Researcher: The target is a protein from Escherichia coli, possibly a single domain of it.

Target sequence: MASATSENTSSTKNEAQTVLSERSLKAEQRGMEIMDDMQYARLALFSGDTGAADKLINRAEDLLKSDDKTWETVVRKDKKTPQEGDVYIIINSSLMLSEDFTVTPEKQKAIDEANKKLDKGDKKGAIDVLHLAGIDISETQWLMPLKQTQKKVNSAQKLMSEGKYYEANLALKGAEDGVITDTVSLNEGD

Starting binder, 63 residues: RRVITIPIPYFASDEDLLQIAIRAFLKFFNFILRTGSDDEEELLRRFQAWLQAEIEEYRRRRR

Backbone model:
């Protein structure tokens, strides 16, 4: 009977985790697609293909329309935006690994020890062991100001409808320029 | 020193990122021990490929 209770609790936790994973995957695809649409719209405008640019700008706007539940999984609440009432959302991330790529007994031992510490849930200990062995791990995130980007894309839509293609391109550049990066080492606290 | 930069799913936890890196290093060490390679450019390419493979496997498990 404790088994059944344990299984039910585990099943409920797995269902909640699955929903969060699905929302995170959807947000990842949306963020990347918004950036691609803006970039390719600007290329289309440079090439004089205003029809392709219009379609891409409209798709970017559609993707920016809020689905608050999906965006919630990728909001960086700890980062202050230039405009009040706005939020940064994560649209891309990269793992950065710094290492000299030599094999030594010390590194082999460090990797094995880090793996053991991670199995015990000691993430900080694992990171520290890797750092002492010359293995440094960090994450860089690209952050898009959601409302500011939407305003710029809406401006681009209006300018396109007025035949002001140069100005629309500048509005899209302004949206791209709002993206910032944030790099955090996994052994932060040093 | 070398720096490798590789795109990751941004919902991955620190634990997941550590596991990805550790698994790639284990494959890397096994390759060097089996082959004795010291070709730095090939080793870099292989390590990046193993990292990418671990990331793609992680994405598949989260679908």
């Amino acid at each position: 009977m404790a088994s059944a209770t344990s299984e039910n609790t585990s099943s409920t936790k797995n269902e909640a985790q699955t929903v969060l994973s699905e929302r995170s995957l959807k947000a990842e695809q949306r963020g990347m697609e918004i950036m691609d649409d803006m970039q390719y719209a600007r290329l289309a405008l440079f090439s004089g293909d205003t029809g392709a640019a219009d379609k891409l700008i409209n798709r970017a706007e559609d993707l920016l329309k809020s689905d608050d539940k999906t965006w919630e999984t990728v909001v960086r609440k700890d980062k202050k935006t230039p405009q009040e009432g706005d939020v940064y959302i994560i649209i891309n991330s990269s793992l950065m690994l710094s290492e000299d790529f030599t094999v030594t007994p010390e590194k082999q031992k460090a990797i094995d020890e880090a793996n053991k510490k991670l199995d015990k849930g000691d993430k900080k200990g694992a990171i520290d062991v890797l750092h002492l062995a010359g293995i440094d791990i960090s994450e860089t995130q690209w952050l898009m100001p959601l409302k500011q980007t939407q305003k710029k894309v809406n401006s681009a839509q209006k300018l396109m409808s007025e035949g002001k293609y140069y100005e629309a391109n500048l509005a899209l550049k302004g949206a791209e320029d709002g993206v910032i990066t944030d790099t955090v080492s996994l052994n932060e606290g040093d | 020193r070398r720096v490798i930069t590789i795109p990751i799913p941004y919902f991955a936890s620190d634990e997941d990122l550590l596991q990805i890196a550790i698994r790639a290093f284990l494959k890397f060490f096994n390759f060097i021990l089996r082959t004795g390679s010291d070709d730095e450019e090939e080793l870099l390419r292989r390590f990046q490929a193993w990292l990418q493979a671990e990331i793609e496997e992680y994405r598949r498990r989260r679908r």

What is the site like?

Modeller: The binder's strand pairs with a target strand spanning S93 to E99, and its first helix lies against the target helix bearing I111 and L118. All structures and outcomes here are computed, not measured.

Researcher: Take T5M, D14Y, E15Y and L18V. Binder T5 touches target M96, D14 grazes L186, and E15 and L18 share target L118.

Modeller: Predicted affinity falls sharply. No reliable pose emerges, and no single change can be blamed.

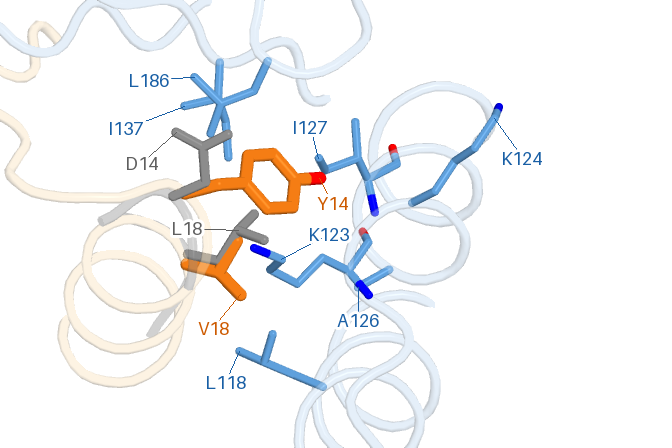
L18V and D14Y near target L118, K123 and L186, with old side chains gray, new ones orange and target residues blue. Here and below, any dashes link polar atoms that lie close in one sampled model; the text counts only contacts that most of the models share.

Researcher: What about R2N, Y10A, E15F and L18A? R2 pairs with target E99, Y10 touches V74, I90 and S93, and E15 and L18 meet L118.

Modeller: Predicted affinity is essentially unchanged, so the starting design remains the incumbent. A10's backbone hydrogen-bonds to target E28, while A18 loses I127 and L186. Gains and losses may cancel.

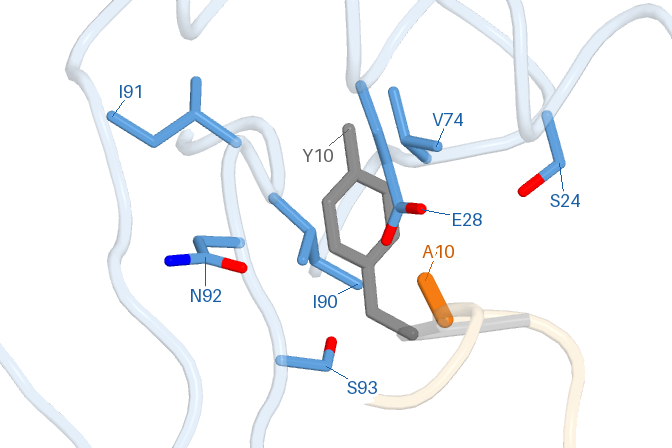
Y10A near target E28, V74 and I90.

Researcher: And L18E alone? The leucine rests against target L118, I127 and L186.

Modeller: It is predicted to bind worse. The pose shifts, and E18 forms a salt bridge with target K123 but approaches the like-charged E139. Here, the bridge apparently cannot repay the lost nonpolar packing.

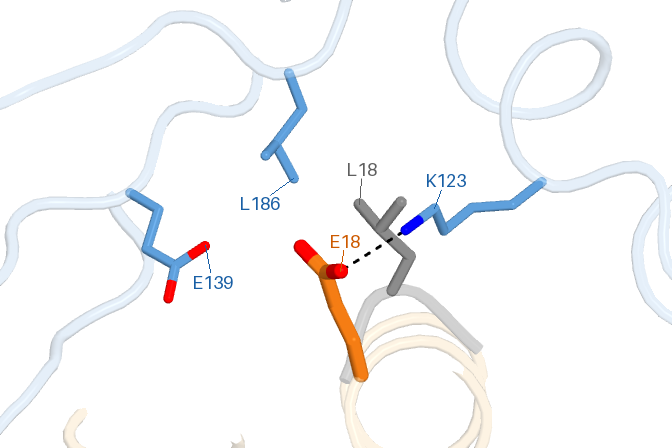
L18E near target K123, E139 and L186.

Researcher: I22D? That helix isoleucine contacts target A114 and N115.

Modeller: Predicted affinity drops steeply, with no dependable pose. Burying a carboxylate between helices probably costs too much lost hydration.

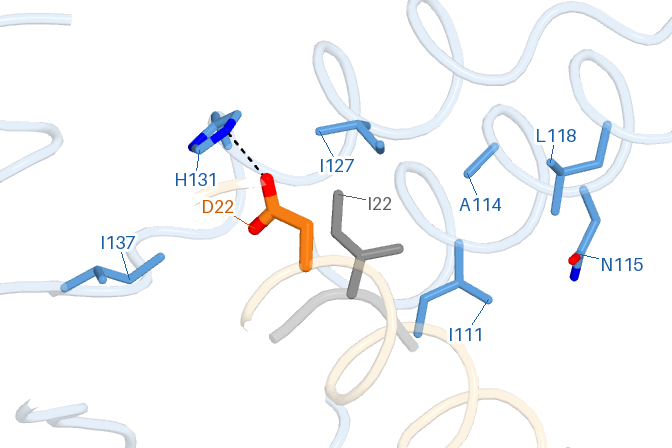
I22D near target A114, N115 and L118.

Researcher: What of Y10A by itself, replacing the loop tyrosine against target V74, I90 and S93?

Modeller: It is expected to enhance affinity and becomes the incumbent. A10 still touches target I90, and its backbone bonds to E28. A smaller residue probably lets the loop settle closer.

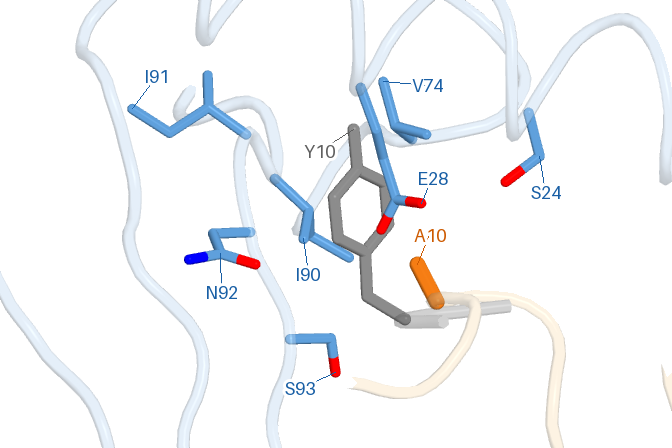
Y10A near target E28, I90 and S93.

Researcher: Next, R2E, T5K, F47L and R62S. R2 touches target E99 and F101, T5 meets M96, F47 covers L97 and F101, and R62 skims Q17 and S21.

Modeller: This variant is predicted to bind far worse. E2 keeps its backbone pairing but leaves target F101, and L47 has no stable target contact. Uncovering that aromatic ring may contribute.

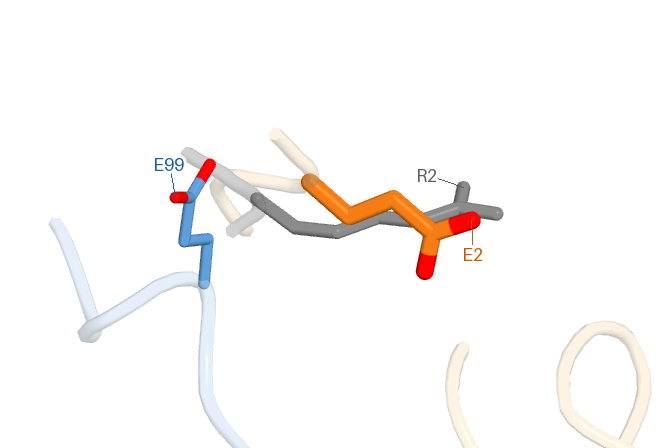
R2E beside target E99.

Researcher: How about A10G, Q19I, F25M and F29L? A10 meets target E28 and I90, Q19 touches L118, and both phenylalanines contact I111, with F25 also reaching F101.

Modeller: Predicted affinity rises, and all four carry forward. In a shifted pose, M25 lies on target L95 and L97, while L29 reaches L97, E99, F101, I111 and I135. I19 adds target G121 and K123, and G10 keeps the E28 bond. Slimmer nonpolar side chains may seat the helix better, though no change is isolated.

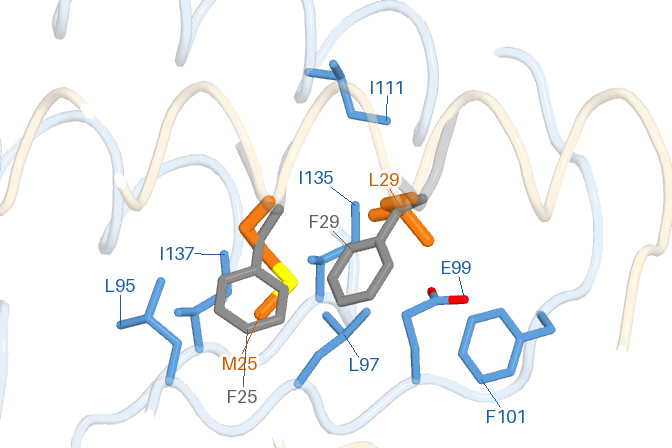
F29L and F25M near target L95, L97, F101 and I111.

Researcher: Then I4H, I8Q, L18F and L26M? I4 and I8 pair with the target strand, L18 touches K123 and L186, and L26 touches L130.

Modeller: These are expected to reduce affinity greatly, leaving no credible pose. Two polar replacements along the paired segment are plausible causes.

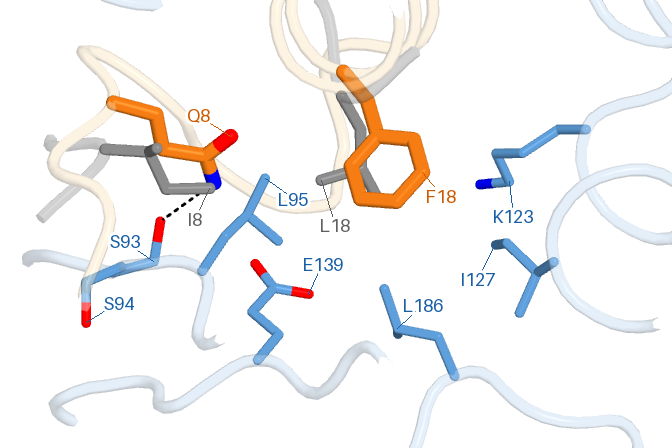
I8Q and L18F near target S93, L95 and K123.

Researcher: F11N? This loop phenylalanine leans on target L25.

Modeller: Predicted affinity decreases. N11 hydrogen-bonds to target S93 and E139 instead, but such bonds compete with water and may not replace nonpolar contact.

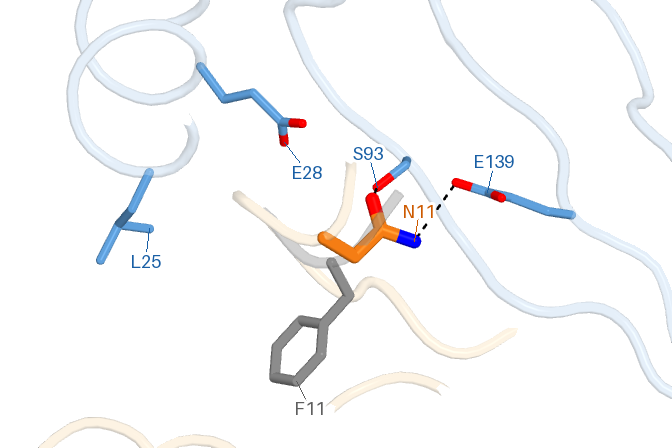
F11N near target L25, S93 and E139.

Researcher: R2V? The arginine pairs through its backbone with target E99 and lies against F101.

Modeller: Predicted affinity falls a long way. V2 keeps both interactions, so local contacts don't explain it, although binder I8 loses some contact with target S93.

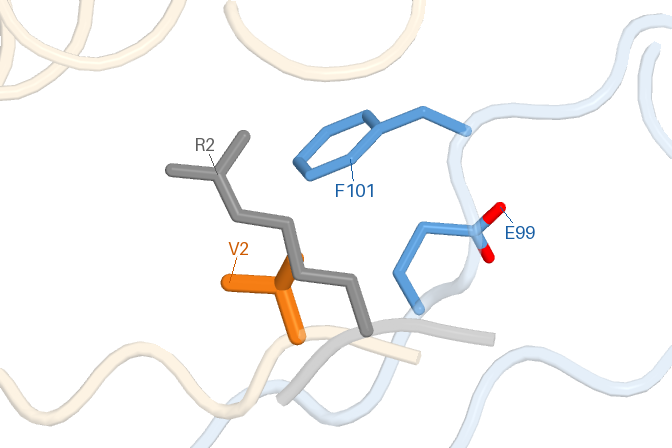
R2V beside target E99 and F101.

Researcher: Consider I6L, A12I, M25Q and L29D. I6 pairs with target L95, A12 touches Q141, and M25 and L29 cover the patch around L97.

Modeller: The variant is predicted to bind much worse. L6 stays paired, but the pose moves: Q25 bonds to target E99 and D29 touches only V103. Polar groups probably suit that greasy patch poorly.

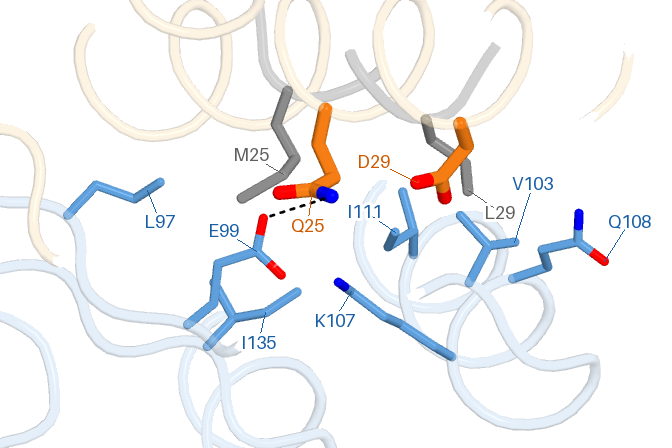
L29D and M25Q near target L97, E99 and V103.

Researcher: P7A? The proline only brushes target S93 and S94.

Modeller: Predicted affinity decreases markedly. A7 makes similarly light contact, but neighbouring I8 loses packing against those serines. Proline's rigid ring may hold this segment in shape.

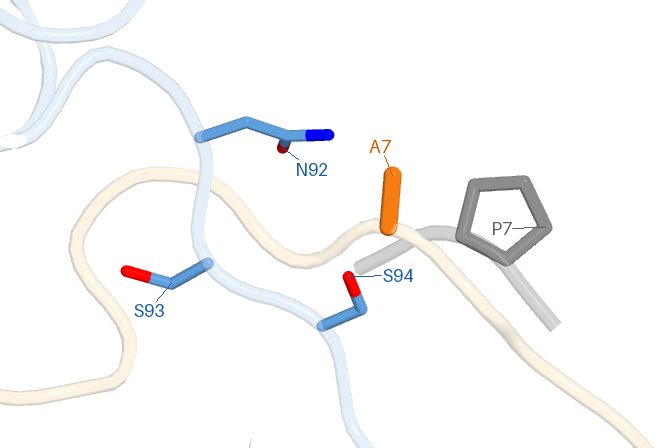
P7A beside target N92, S93 and S94.

Researcher: What about T5N, A21D, L29M and N30R? T5 touches target M96, A21 grazes L95, and L29 and N30 both meet I111.

Modeller: Predicted affinity plunges, and the pose is unresolved. Aspartate beside target L95 could be costly, but the changes cannot be separated.

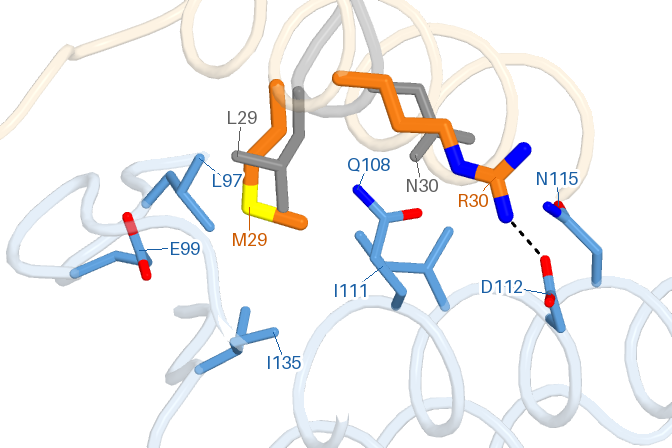
L29M and N30R near target L97, I111 and N115.

Researcher: F11K, again replacing the ring on target L25?

Modeller: It is expected to reduce affinity. K11 forms a salt bridge with target E139, yet the L25 contact goes. As with asparagine, a polar partner seems insufficient compensation.

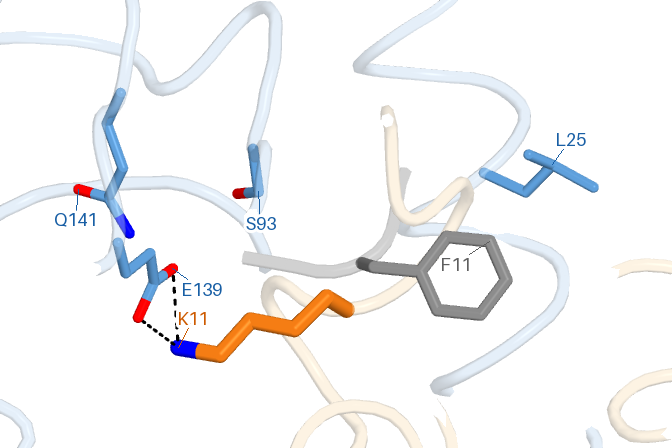
F11K near target L25, S93 and E139.

Researcher: T5E, P7H, I19Q and R23W? T5 meets target M96, P7 skims S93 and S94, I19 touches L118, G121 and K123, and R23 forms a salt bridge with D119.

Modeller: Predicted affinity falls heavily. The pose shifts, Q19 retains only target L118, and W23 finds no lasting partner. Losing the proline may also matter, given P7A.

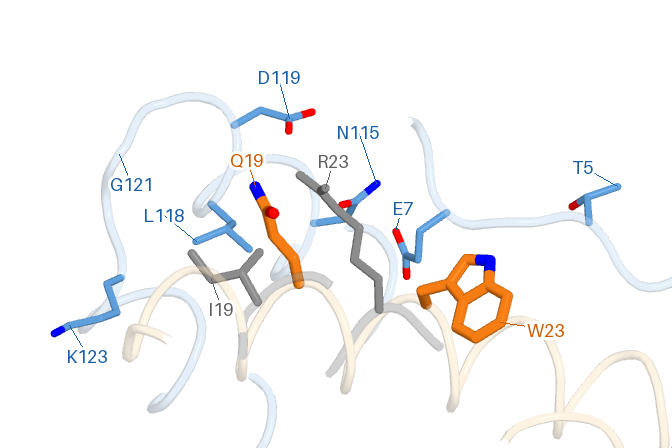
R23W and I19Q near target L118, D119 and K123.

Researcher: D14N, E15R, R23M and L33R? D14 bonds to target S21, E15 and R23 form salt bridges with K123 and D119, and L33 touches F101 and V103.

Modeller: This is predicted to bind far worse. Both bridges disappear, although R15 finds target D190, and R33 leaves F101. Those losses may add up.

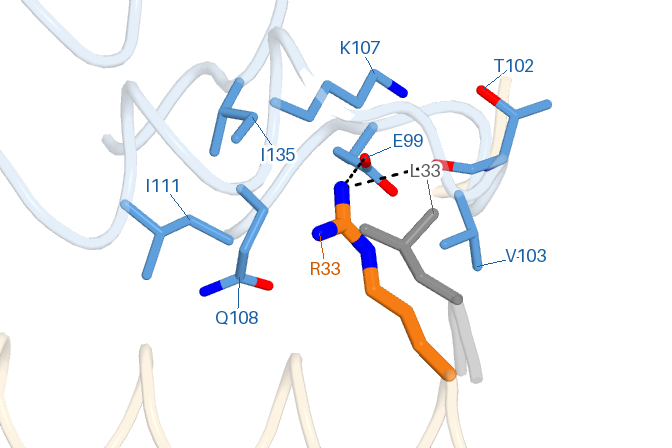
L33R near target E99, V103 and K107.

Researcher: R2H, S13A, I22N and L26F? R2 pairs with target E99, S13 bonds to E28, I22 contacts L118 and K123, and L26 touches L130.

Modeller: Predicted affinity decreases steeply. A13 loses its contacts, N22 bonds to target N115, and F26 moves to I111 and D112. Together with I22D, this suggests position 22 prefers a nonpolar residue.

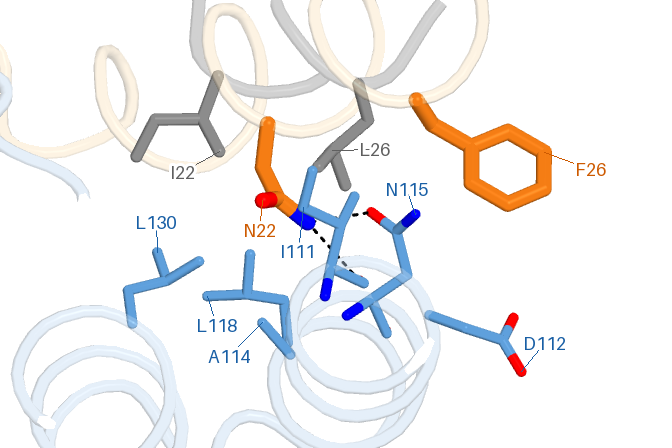
L26F and I22N near target I111, N115 and L118.

Researcher: And I4V, F11L, L18E and L33Y? I4 pairs with target L97, F11 touches L25, L18 meets K123 and L186, and L33 contacts F101 and V103.

Modeller: Predicted affinity increases, making this the incumbent. Y33 hydrogen-bonds to target E99 and lies against F101, T102, V103, K107 and I111, suiting a ring with a polar tip. V4 stays paired, L11 moves onto target S94, L95 and E139, and E18 bridges to K123. L18E was unfavorable alone, so it may be offset here, or tolerated because binder I22 now covers target I127.

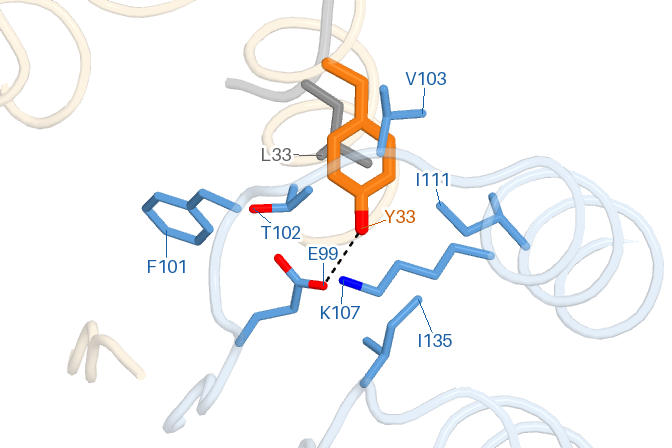
L33Y near target E99, F101 and V103.

Researcher: Which design is best overall?

Modeller: That last variant, which is predicted to bind far better than the start. It carries I4V, Y10G, F11L, L18E, Q19I, F25M, F29L and L33Y.

Final sequence: RRVVTIPIPGLASDEDLEIIAIRAMLKFLNFIYRTGSDDEEELLRRFQAWLQAEIEEYRRRRR

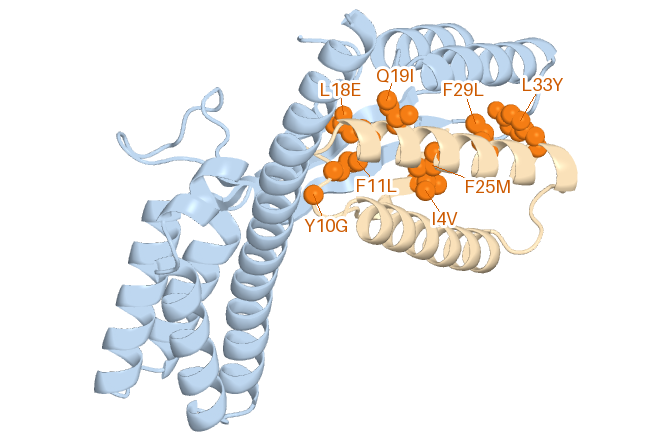
The final complex, with the target pale blue, the binder pale orange and changed side chains as orange spheres.

Researcher: What does this target want from a binder?

Modeller: The predictions favor backbone pairing from binder positions 2, 4, 6 and 8 to target E99, L97, L95 and S93, with arginine at 2 and proline at 7. In the loop, they favor a small residue at 10, near target E28, and a nonpolar one at 11.

On the helix, they favor aliphatic side chains or methionine at binder 19, 22, 25, 26 and 29, covering target L95, L97, I111, L118 and L130. Tyrosine at 33 and arginine at 23, facing target D119, fit the edges, though neither is tested alone.

They disfavor polar residues at 11 and 22, and probably at 25 and 29. A new salt bridge or hydrogen bond generally appears a poor trade for nonpolar packing.